The binder covers a surface of a DUF4325 domain-containing protein from unclassified Bdellovibrionales, where an arginine-bearing loop lies alongside helices with both charged and nonpolar side chains. The binder is an antibody Fv with chains VH and VL, each numbered sequentially rather than by an antibody scheme. None of these designs has been made or assayed, and all structures and binding effects are computed.

Target sequence: MIIRLVEIAGEFCTRRNMPALAEIKKILVEKLEKQEPVEISTAGVKILTPSFIDELIPDLINQYGEEKVTSLISFNPPLEGFLKEQISRGVKNRKPR

Starting Fv: VH: EVQLEQSGAELMKPGASVKISCKATGYSVTEYDTEWIKQRPGHSLEWIGEIDAEFGLLYYNEKVKGKVTFTADASSNTAYMQLSSLTSEDSAVYYCARDSKAIDYWGQGTTLTVSS VL: DIELTQSPATLSVTPGDSVSLSCRASQSVGENFHWYQQKSHESPRLLIKYASTLASGIPSRFSGSGSGTDFTLSINSVETEDFGVYFCQQFWETPLTFGGGTKLDIK

The predicted pose of the binder on its target:
């Protein structure tokens, strides 16, 4: 399955569109539960912020484990630089002290 | 160690403009969004809007569109809010605040008094 | 805009009492909801994020619950430093909006 971010969240994927994030997260949860792969396409997106990624991916990693999430959920093109680092920071920020 | 320090109180006349500064310490203004919030005496908090300084994204409450302008300067680590065409309805305390996942650090507030 | 209605407007209690403050949203916000405390002459302080997660440095006597439209902030055994005004906030959609506040007063 391919999720096209631009169709759900628009050209500016930010934390201020929680309805889009909730819709995407619902799909990802369903696919993770069924162990079915999903690709997230960023085609047509002009801005994808670290806050958008932080609202979407770290909670899934905490709930399902990093191995399951990374094997079933992919980005096209792959996440690079500070967005990939935001996932790691988001996971750490959700842990107890 | 995270701190937001706002510029001091302002006494202004109707029709003037004012620029309130918000200097961040302990983080970069490009790492987190800066929120601007208004509070009139005895009233609740009113969201004015926010700036994402890294991506140049601006969100204004529709009620203040055309009155307010947000800017940020990464070299001084300072965010700014400019209010134009001041009226007595603009008299309030204005807060800047950091938004990471919630509005977790607030400036001390800047009191604006608009009187003739 | 999503309207948040807080009740009661004022709540008078004696230190040691346990209390609950209510906030109702005009439409579902899921758990995209925060609580803040503002003491007299101070800036607001974050108490609860995402409806139920205690913010850093906040005493465990504070707790939050609810999802959708109905939210509750609970204070177990109120202490003297807890008096002030409590605001709810939604971040489901822009504009971000706050409730009118509940003032917690000493009886």
């Amino acid at each position: 399955m391919i999720i096209r971010l631009v169709e759900i969240a628009g050209e500016f994927c930010t934390r201020r569109n929680m309805p889009a994030l909730a819709e995407i997260k619902k799909i990802l949860v369903e696919k993770l539960e069924k162990q079915e792969p999903v690709e997230i396409s960023t085609a047509g997106v002009k801005i994808l912020t670290p806050s958008f990624i932080d609202e979407l991916i770290p909670d899934l990693i905490n709930q399902y484990g990093e191995e399951k999430v990374t094997s079933l959920i992919s980005f096209n093109p792959p996440l690079e630089g500070f967005l990939k680092e935001q996932i790691s920071r988001g996971v750490k920020n959700r842990k107890p002290r | 160690e995270v701190q937001l320090e706002q510029s001091g109180a302002e006494l202004m006349k109707p029709g003037a403009s004012v620029k309130i500064s918000c200097k961040a310490t302990g983080y970069s203004v490009t790492e987190y969004d800066t929120e601007w919030i208004k509070q009139r005496p005895g009233h609740s908090l009113e969201w004015i809007g926010e700036i994402d300084a890294e991506f140049g994204l601006l969100y204004y409450n529709e009620k203040v569109k055309g009155k307010v302008t947000f800017t940020a300067d990464a070299s001084s680590n300072t965010a700014y809010m400019q209010l134009s065409s001041l009226t007595s309805e603009d008299s309030a305390v204005y807060y800047c605040a950091r938004d990471s996942k919630a509005i977790d650090y607030w400036g001390q507030g800047t009191t604006l008094t608009v009187s003739s | 805009d999503i309207e948040l209605t807080q009740s009661p407007a004022t709540l008078s209690v004696t230190p040691g009492d346990s209390v609950s403050l209510s906030c109702r949203a005009s439409q579902s916000v899921g758990e995209n909801f925060h609580w803040y405390q503002q003491k007299s002459h101070e800036s607001p302080r974050l108490l609860i994020k995402y409806a139920s997660t205690l913010a850093s440095g906040i005493p465990s006597r504070f707790s939050g619950s609810g999802s959708g439209t109905d939210f509750t902030l609970s204070i177990n055994s109120v202490e003297t430093e807890d008096f002030g005004v409590y605001f709810c906030q939604q971040f489901w959609e822009t504009p971000l909006t706050f409730g009118g506040g509940t003032k917690l007063d000493i009886k």

At the start, VH E35, E50 and D99 form salt bridges with target R16, and VH D99 also pairs with target R15. VH F55 lies against target I47, T49, P50 and F82, while VL W92 covers target M18, P19 and A22. Each mutant is compared with the parent sequence, meaning the best design so far.

## Mutant 1: VH F55V and S100D

With VH F55V and S100D, predicted affinity is higher. In CDR-H2, valine keeps the nonpolar contacts with target I47 and F82 but gives up T49 and P50. In CDR-H3, a serine that grazed target R15 becomes an aspartate near target D54, a potentially repulsive pairing, and VH K101 loses its salt bridge to that residue. VL N32 also leaves target M18.

Meanwhile, VH E31, Y32 and E54 gain contacts with target R89, N93 and P50, respectively. The smaller valine may let the heavy chain settle differently, though neither replacement can be credited alone. Both enter the parent sequence.

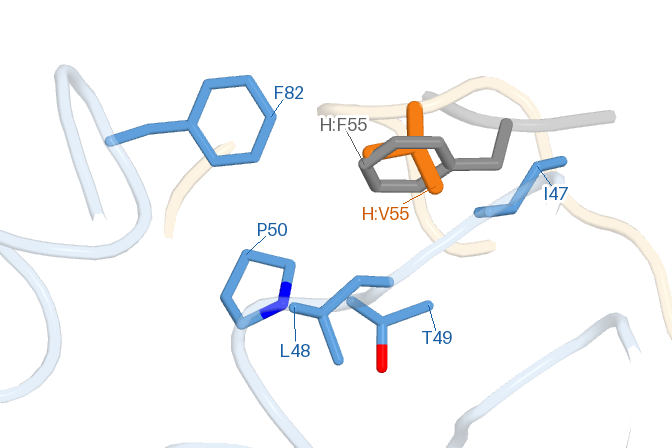
VH F55V beside target I47, L48, T49, P50 and F82, with the old side chain gray, the new one orange and target residues blue. Here and below, any dashes link polar atoms that lie close in one sampled model; the description keeps to bonds found in a majority of the models.

## Mutant 2: VH E54M

VH E54M is predicted to improve binding. The old and new CDR-H2 side chains both rest on target P50 and F82, but methionine probably suits these nonpolar rings better because it has no charge to bury. VH K101 also gains a salt bridge to target D59. The methionine is carried forward.

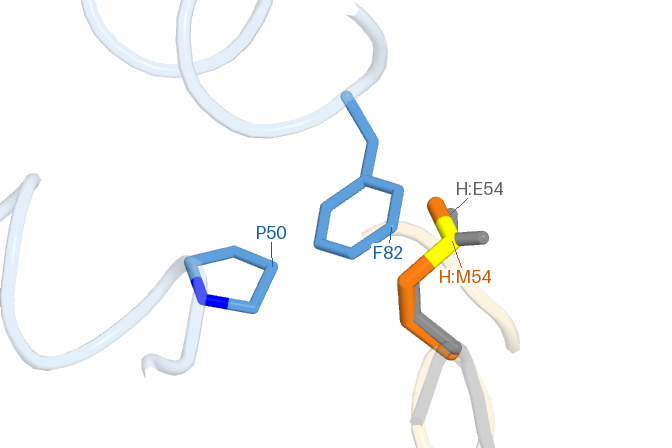
VH E54M beside target P50 and F82.

## Mutant 3: VH D99E and K101Q

The CDR-H3 pair VH D99E and K101Q ranks better. The longer glutamate preserves the salt bridges to target R15 and R16. Glutamine gives up the bridge to target D59 but stays against target R94, without placing a positive charge beside it. VH D100 now touches target N93 and hydrogen-bonds to it. Relief of repulsion is a plausible contributor, although the two effects are not separated. Both replacements join the parent sequence.

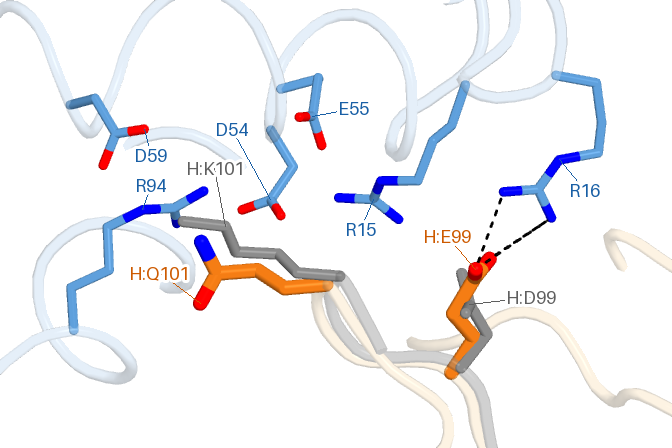
VH D99E and K101Q with target R15, R16, D54, E55, D59 and R94.

## Mutant 4: VH E31D and V55F

Combining VH E31D with V55F lowers predicted affinity. The shorter aspartate in CDR-H1 loses the salt bridge to target R89 and only brushes it. The restored phenylalanine adds target T49 to its contacts with I47 and F82, but VH Y32 loses its hold on target R89 and N93. Either replacement could be responsible, and the parent sequence stays.

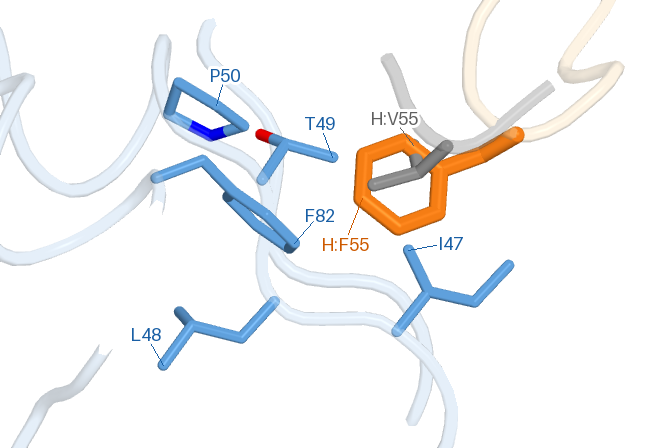
VH V55F with target I47, L48, T49, P50 and F82.

## Mutant 5: VH D100L and VL N32Y

Predicted binding is essentially unchanged by VH D100L with VL N32Y. Leucine removes the like-charge pairing with target D54, lies against S51 and D54, and makes a backbone hydrogen bond to target R15. The CDR-L1 tyrosine extends from target M18 to A22. These additions may be offset by the loss of the hydrogen bond from VH D100 to target N93 and the salt bridge from VH E35 to target R16. Neither replacement is kept.

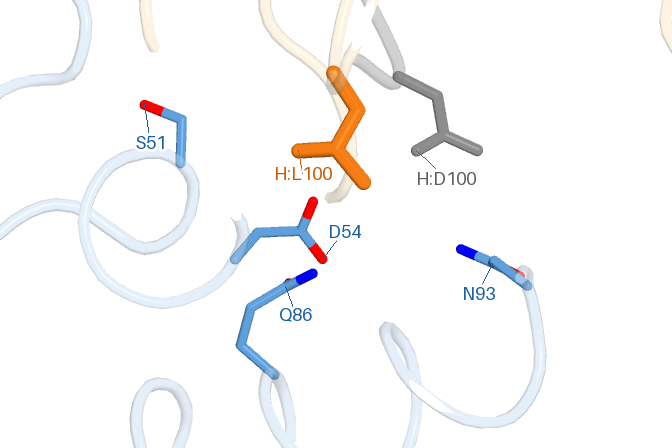
VH D100L with target S51, D54, Q86 and N93.

## Mutant 6: VH E50W and VL Y50H

VH E50W with VL Y50H gives a large predicted loss, and the Fv can no longer be placed reliably on the target. Tryptophan cannot reproduce the glutamate's salt bridge to target R16 and may crowd it. Histidine is shorter than the tyrosine that hydrogen-bonded to target E55. Either could matter, and both are dropped.

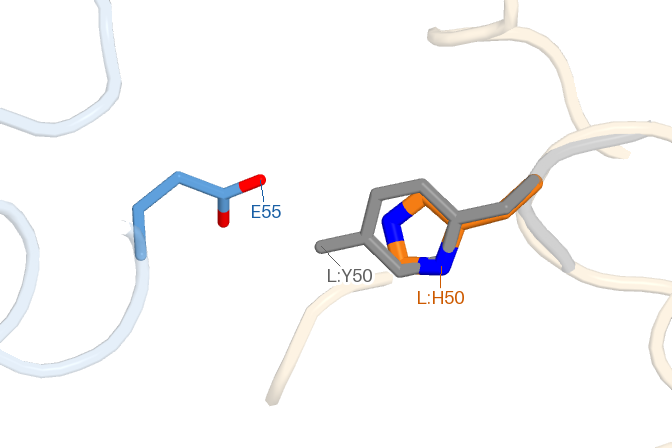
VL Y50H near target E55, with the mutant overlaid on the parent pose.

## Mutant 7: VL W92S

VL W92S ranks far worse and leaves the binding pose uncertain. In the parent sequence, this CDR-L3 tryptophan spreads across target M18, P19 and A22. A small polar serine presumably cannot cover that nonpolar stretch of helix, so the tryptophan stays.

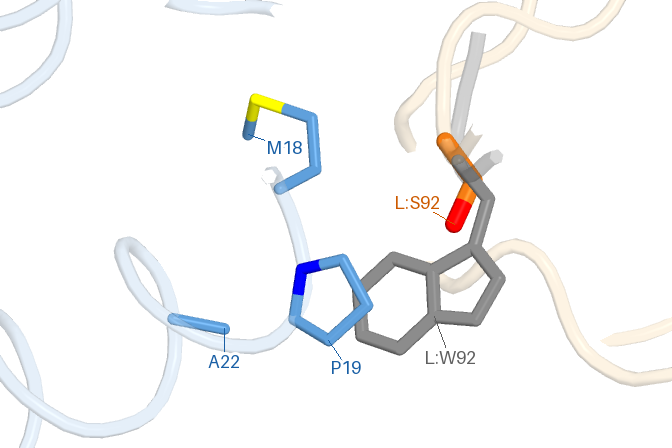
VL W92S overlaid on the parent pose beside target M18, P19 and A22.

## Mutant 8: VH Y59D and VL N32K

For VH Y59D plus VL N32K, predicted affinity is much lower, with no dependable pose. The tyrosine hydrogen-bonded to target T14 and leaned on T14 and R16, which a short aspartate is unlikely to match. Lysine brings charge to a position that touched nonpolar target M18. Their separate costs are unknown, and neither is retained.

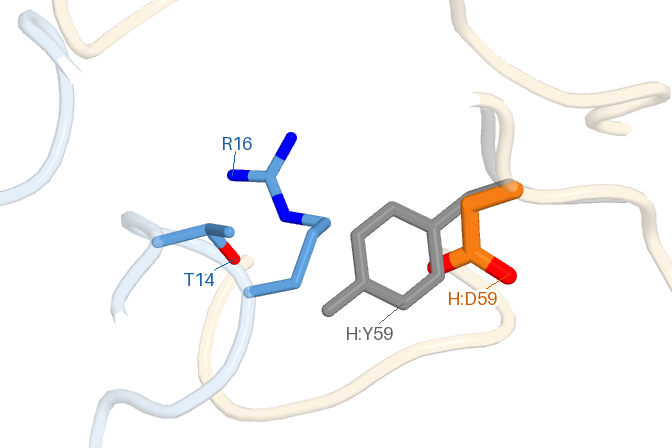
VH Y59D near target T14 and R16, superimposed on the parent pose.

## Mutant 9: VL L96F

VL L96F is predicted to impair binding severely. Phenylalanine touches target R16, as leucine did, but VH E35 loses its salt bridge to that arginine and VH Y59 loses contact with target T14. The larger CDR-L3 side chain may disturb the fit around the arginine. Leucine remains.

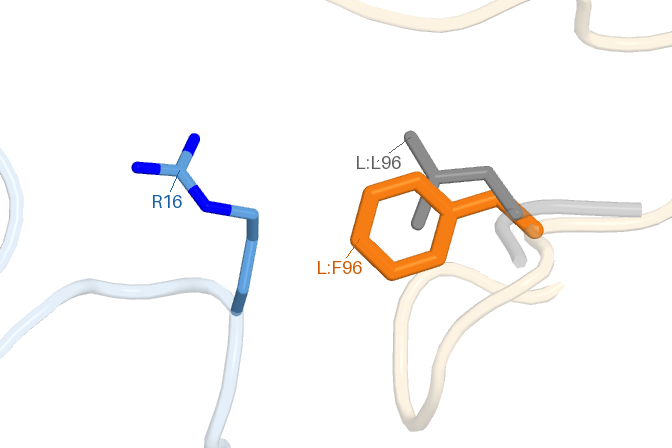
VL L96F next to target R16.

## Mutant 10: VH E31Q and Y32Q

Predicted binding is reduced with VH E31Q and Y32Q. At VH 31, glutamine still meets target R89 but lacks the charge for a salt bridge. At VH 32, it loses the ring's contact with R89 and the hydrogen bond to target N93. The looser CDR-H1 grip on this helix probably explains the loss, and the pair is discarded.

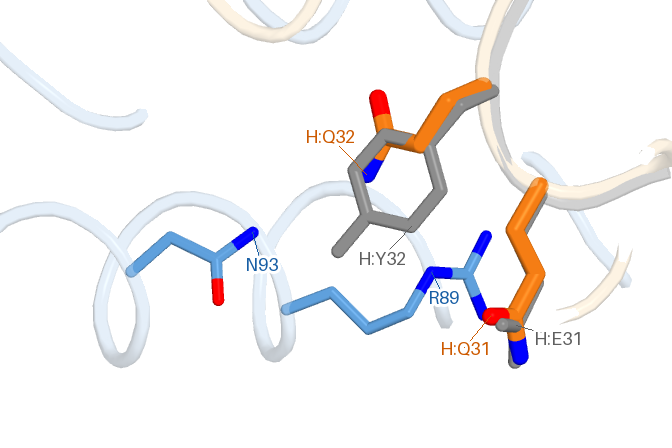
VH E31Q and Y32Q with target R89 and N93.

## Mutant 11: VH L57I and VL L96F

VH L57I together with VL L96F ranks much worse. Isoleucine settles against target I47, which leucine only skimmed. Phenylalanine stays on target R16, while VL F91 trades target M18 for R15. Since VL L96F alone gives a large predicted loss, it may account for this one too. The parent sequence stands.

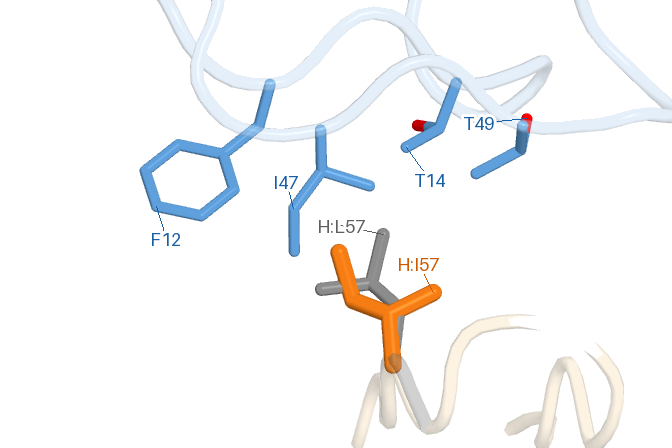
VH L57I among target F12, T14, I47 and T49.

## Mutant 12: VH E50G and VL F91M

VH E50G and VL F91M lead to a predicted loss. Glycine gives up the salt bridge to target R16, and methionine only grazes target M18, where the CDR-L3 ring had packed. VH D33 picks up a bridge to R16, apparently without making up for these losses or the missing hydrogen bond between VH Y59 and target T14. Neither replacement goes forward.

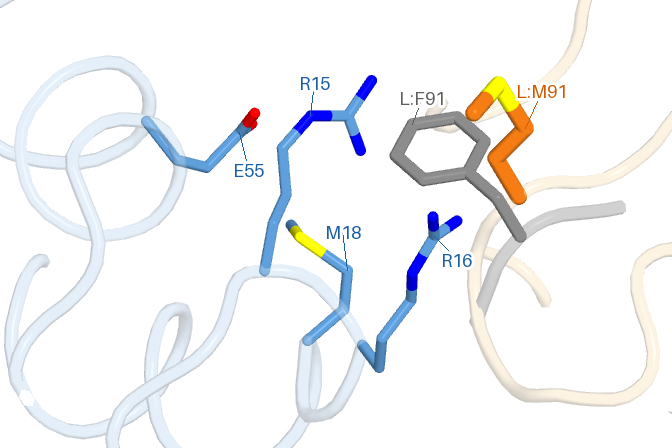
VL F91M with target R15, R16, M18 and E55.

## Mutant 13: VH V55Q

Predicted affinity is far lower for VH V55Q, and no convincing pose emerges. Valine sat against target I47 and F82. Glutamine's amide likely finds poor hydrogen-bond partners on this nonpolar patch. Valine is retained.

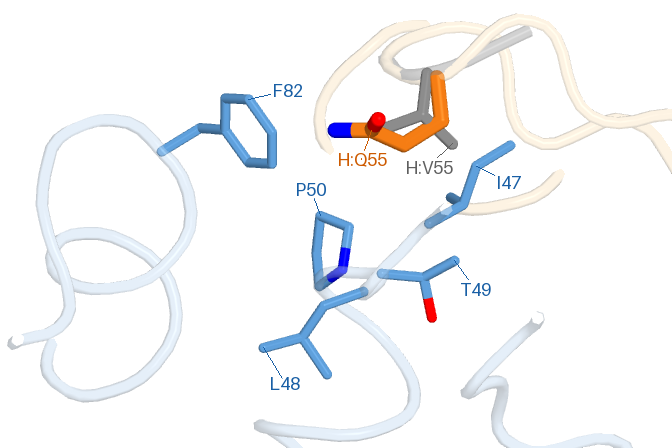
VH V55Q laid onto the parent pose near target I47, L48, T49, P50 and F82.

## Mutant 14: VH M54Y and E99Y

The double replacement VH M54Y and E99Y brings a large predicted loss. Tyrosine at VH 54 still contacts target P50 and F82, but neighboring VH V55 loses F82. Tyrosine at VH 99 touches target R15 and forfeits the salt bridges to R15 and R16. Lost charge pairing is a likely cause, though added bulk in CDR-H2 may contribute. Both are set aside.

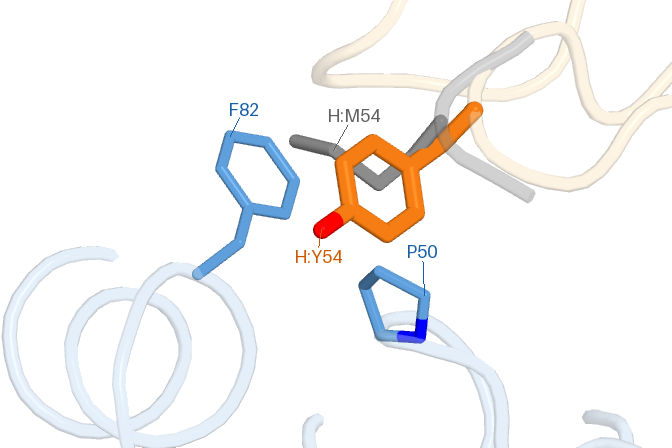
VH M54Y against target P50 and F82.

## Mutant 15: VH D100L

On its own, VH D100L ranks about level with the parent sequence. As in mutant 5, it gains contacts with target R15, S51 and D54, while its link to N93 and the bridge from VH E35 to target R16 disappear. The matching outcome suggests that VL N32Y added little there. Aspartate stays.

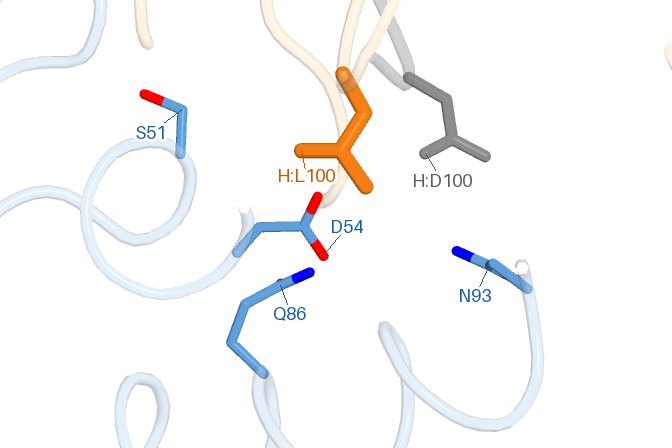
VH D100L alongside target S51, D54, Q86 and N93.

## Mutant 16: VH V55K and VL Y50F

With VH V55K and VL Y50F, predicted binding is sharply reduced and the pose is unresolved. Lysine puts a charge where valine met target I47 and F82, and phenylalanine lacks the hydroxyl that bonded to target E55. The VH V55Q result makes lysine a likely contributor, without clearing the VL replacement. Neither is adopted.

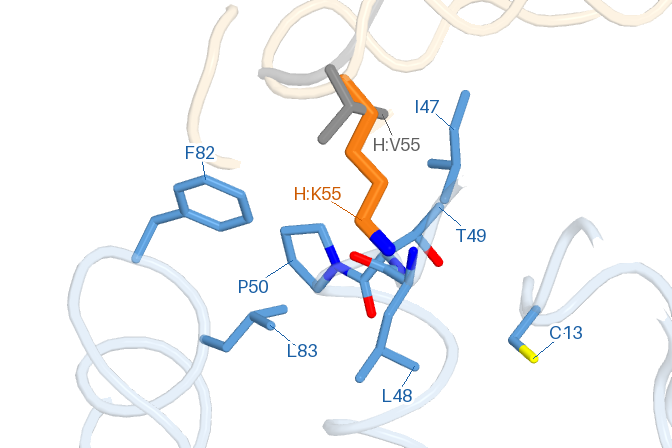
VH V55K overlaid on the parent pose with target C13, I47, L48, T49, P50, F82 and L83.

## Mutant 17: VH E31D and VL F91P

VH E31D paired with VL F91P ranks worse. Here aspartate keeps the salt bridge to target R89, so its shorter length does not always break that pair. Proline makes only glancing contact with target R16 and M18, and may reshape CDR-L3. The contacts point toward the missing phenylalanine ring, though its effect is not isolated. The parent sequence is unchanged.

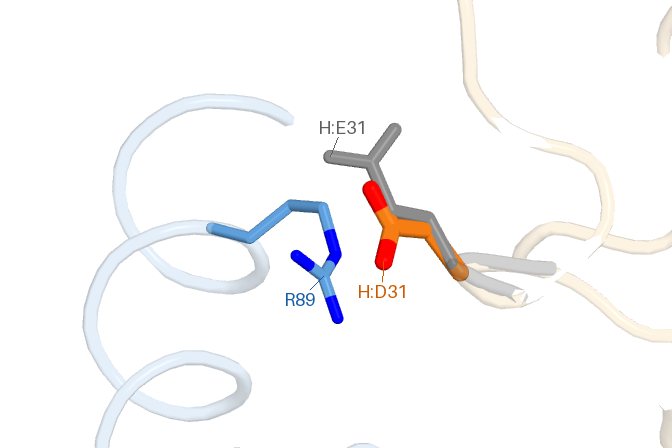
VH E31D beside target R89.

## The resulting design

The best design overall is mutant 3, carrying VH E54M, F55V, D99E, S100D and K101Q. It ranks far better than the starting Fv, with a confidently modelled interface.

Final Fv: VH: EVQLEQSGAELMKPGASVKISCKATGYSVTEYDTEWIKQRPGHSLEWIGEIDAMVGLLYYNEKVKGKVTFTADASSNTAYMQLSSLTSEDSAVYYCAREDQAIDYWGQGTTLTVSS VL: DIELTQSPATLSVTPGDSVSLSCRASQSVGENFHWYQQKSHESPRLLIKYASTLASGIPSRFSGSGSGTDFTLSINSVETEDFGVYFCQQFWETPLTFGGGTKLDIK

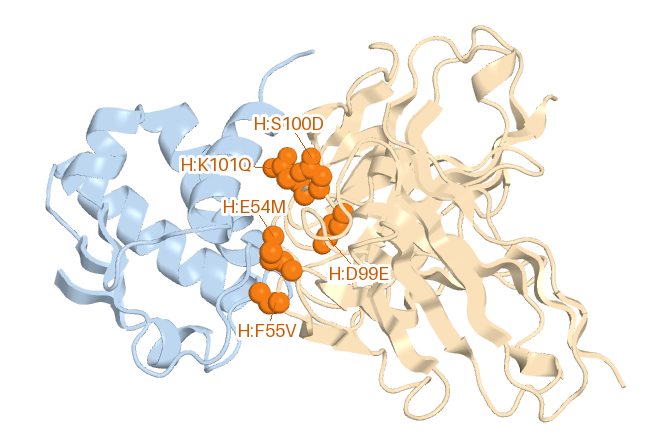
The final complex, with the target pale blue, the binder pale orange and side chains that differ from the start as orange spheres.

## What this target wants

The predictions favor acidic side chains at VH 35, 50 and 99 around target R16, with VH 99 also reaching R15. VH Y59 and VL L96 complete this site, where leucine is strongly preferred over phenylalanine.

The nonpolar patches appear to need matching side chains: methionine at VH 54 and valine at VH 55 for target I47, P50 and F82, and tryptophan at VL 92 for target M18, P19 and A22. Paired replacements give less direct support for VL F91 on target M18, VL Y50 on target E55, VH E31 and Y32 on target R89 and N93, and a neutral VH 101 beside target R94. VH 100 accepts aspartate or leucine about equally.

The predictions argue against polar or charged residues at VH 55, a small polar residue at VL 92, and lost acidic partners or extra bulk around target R16.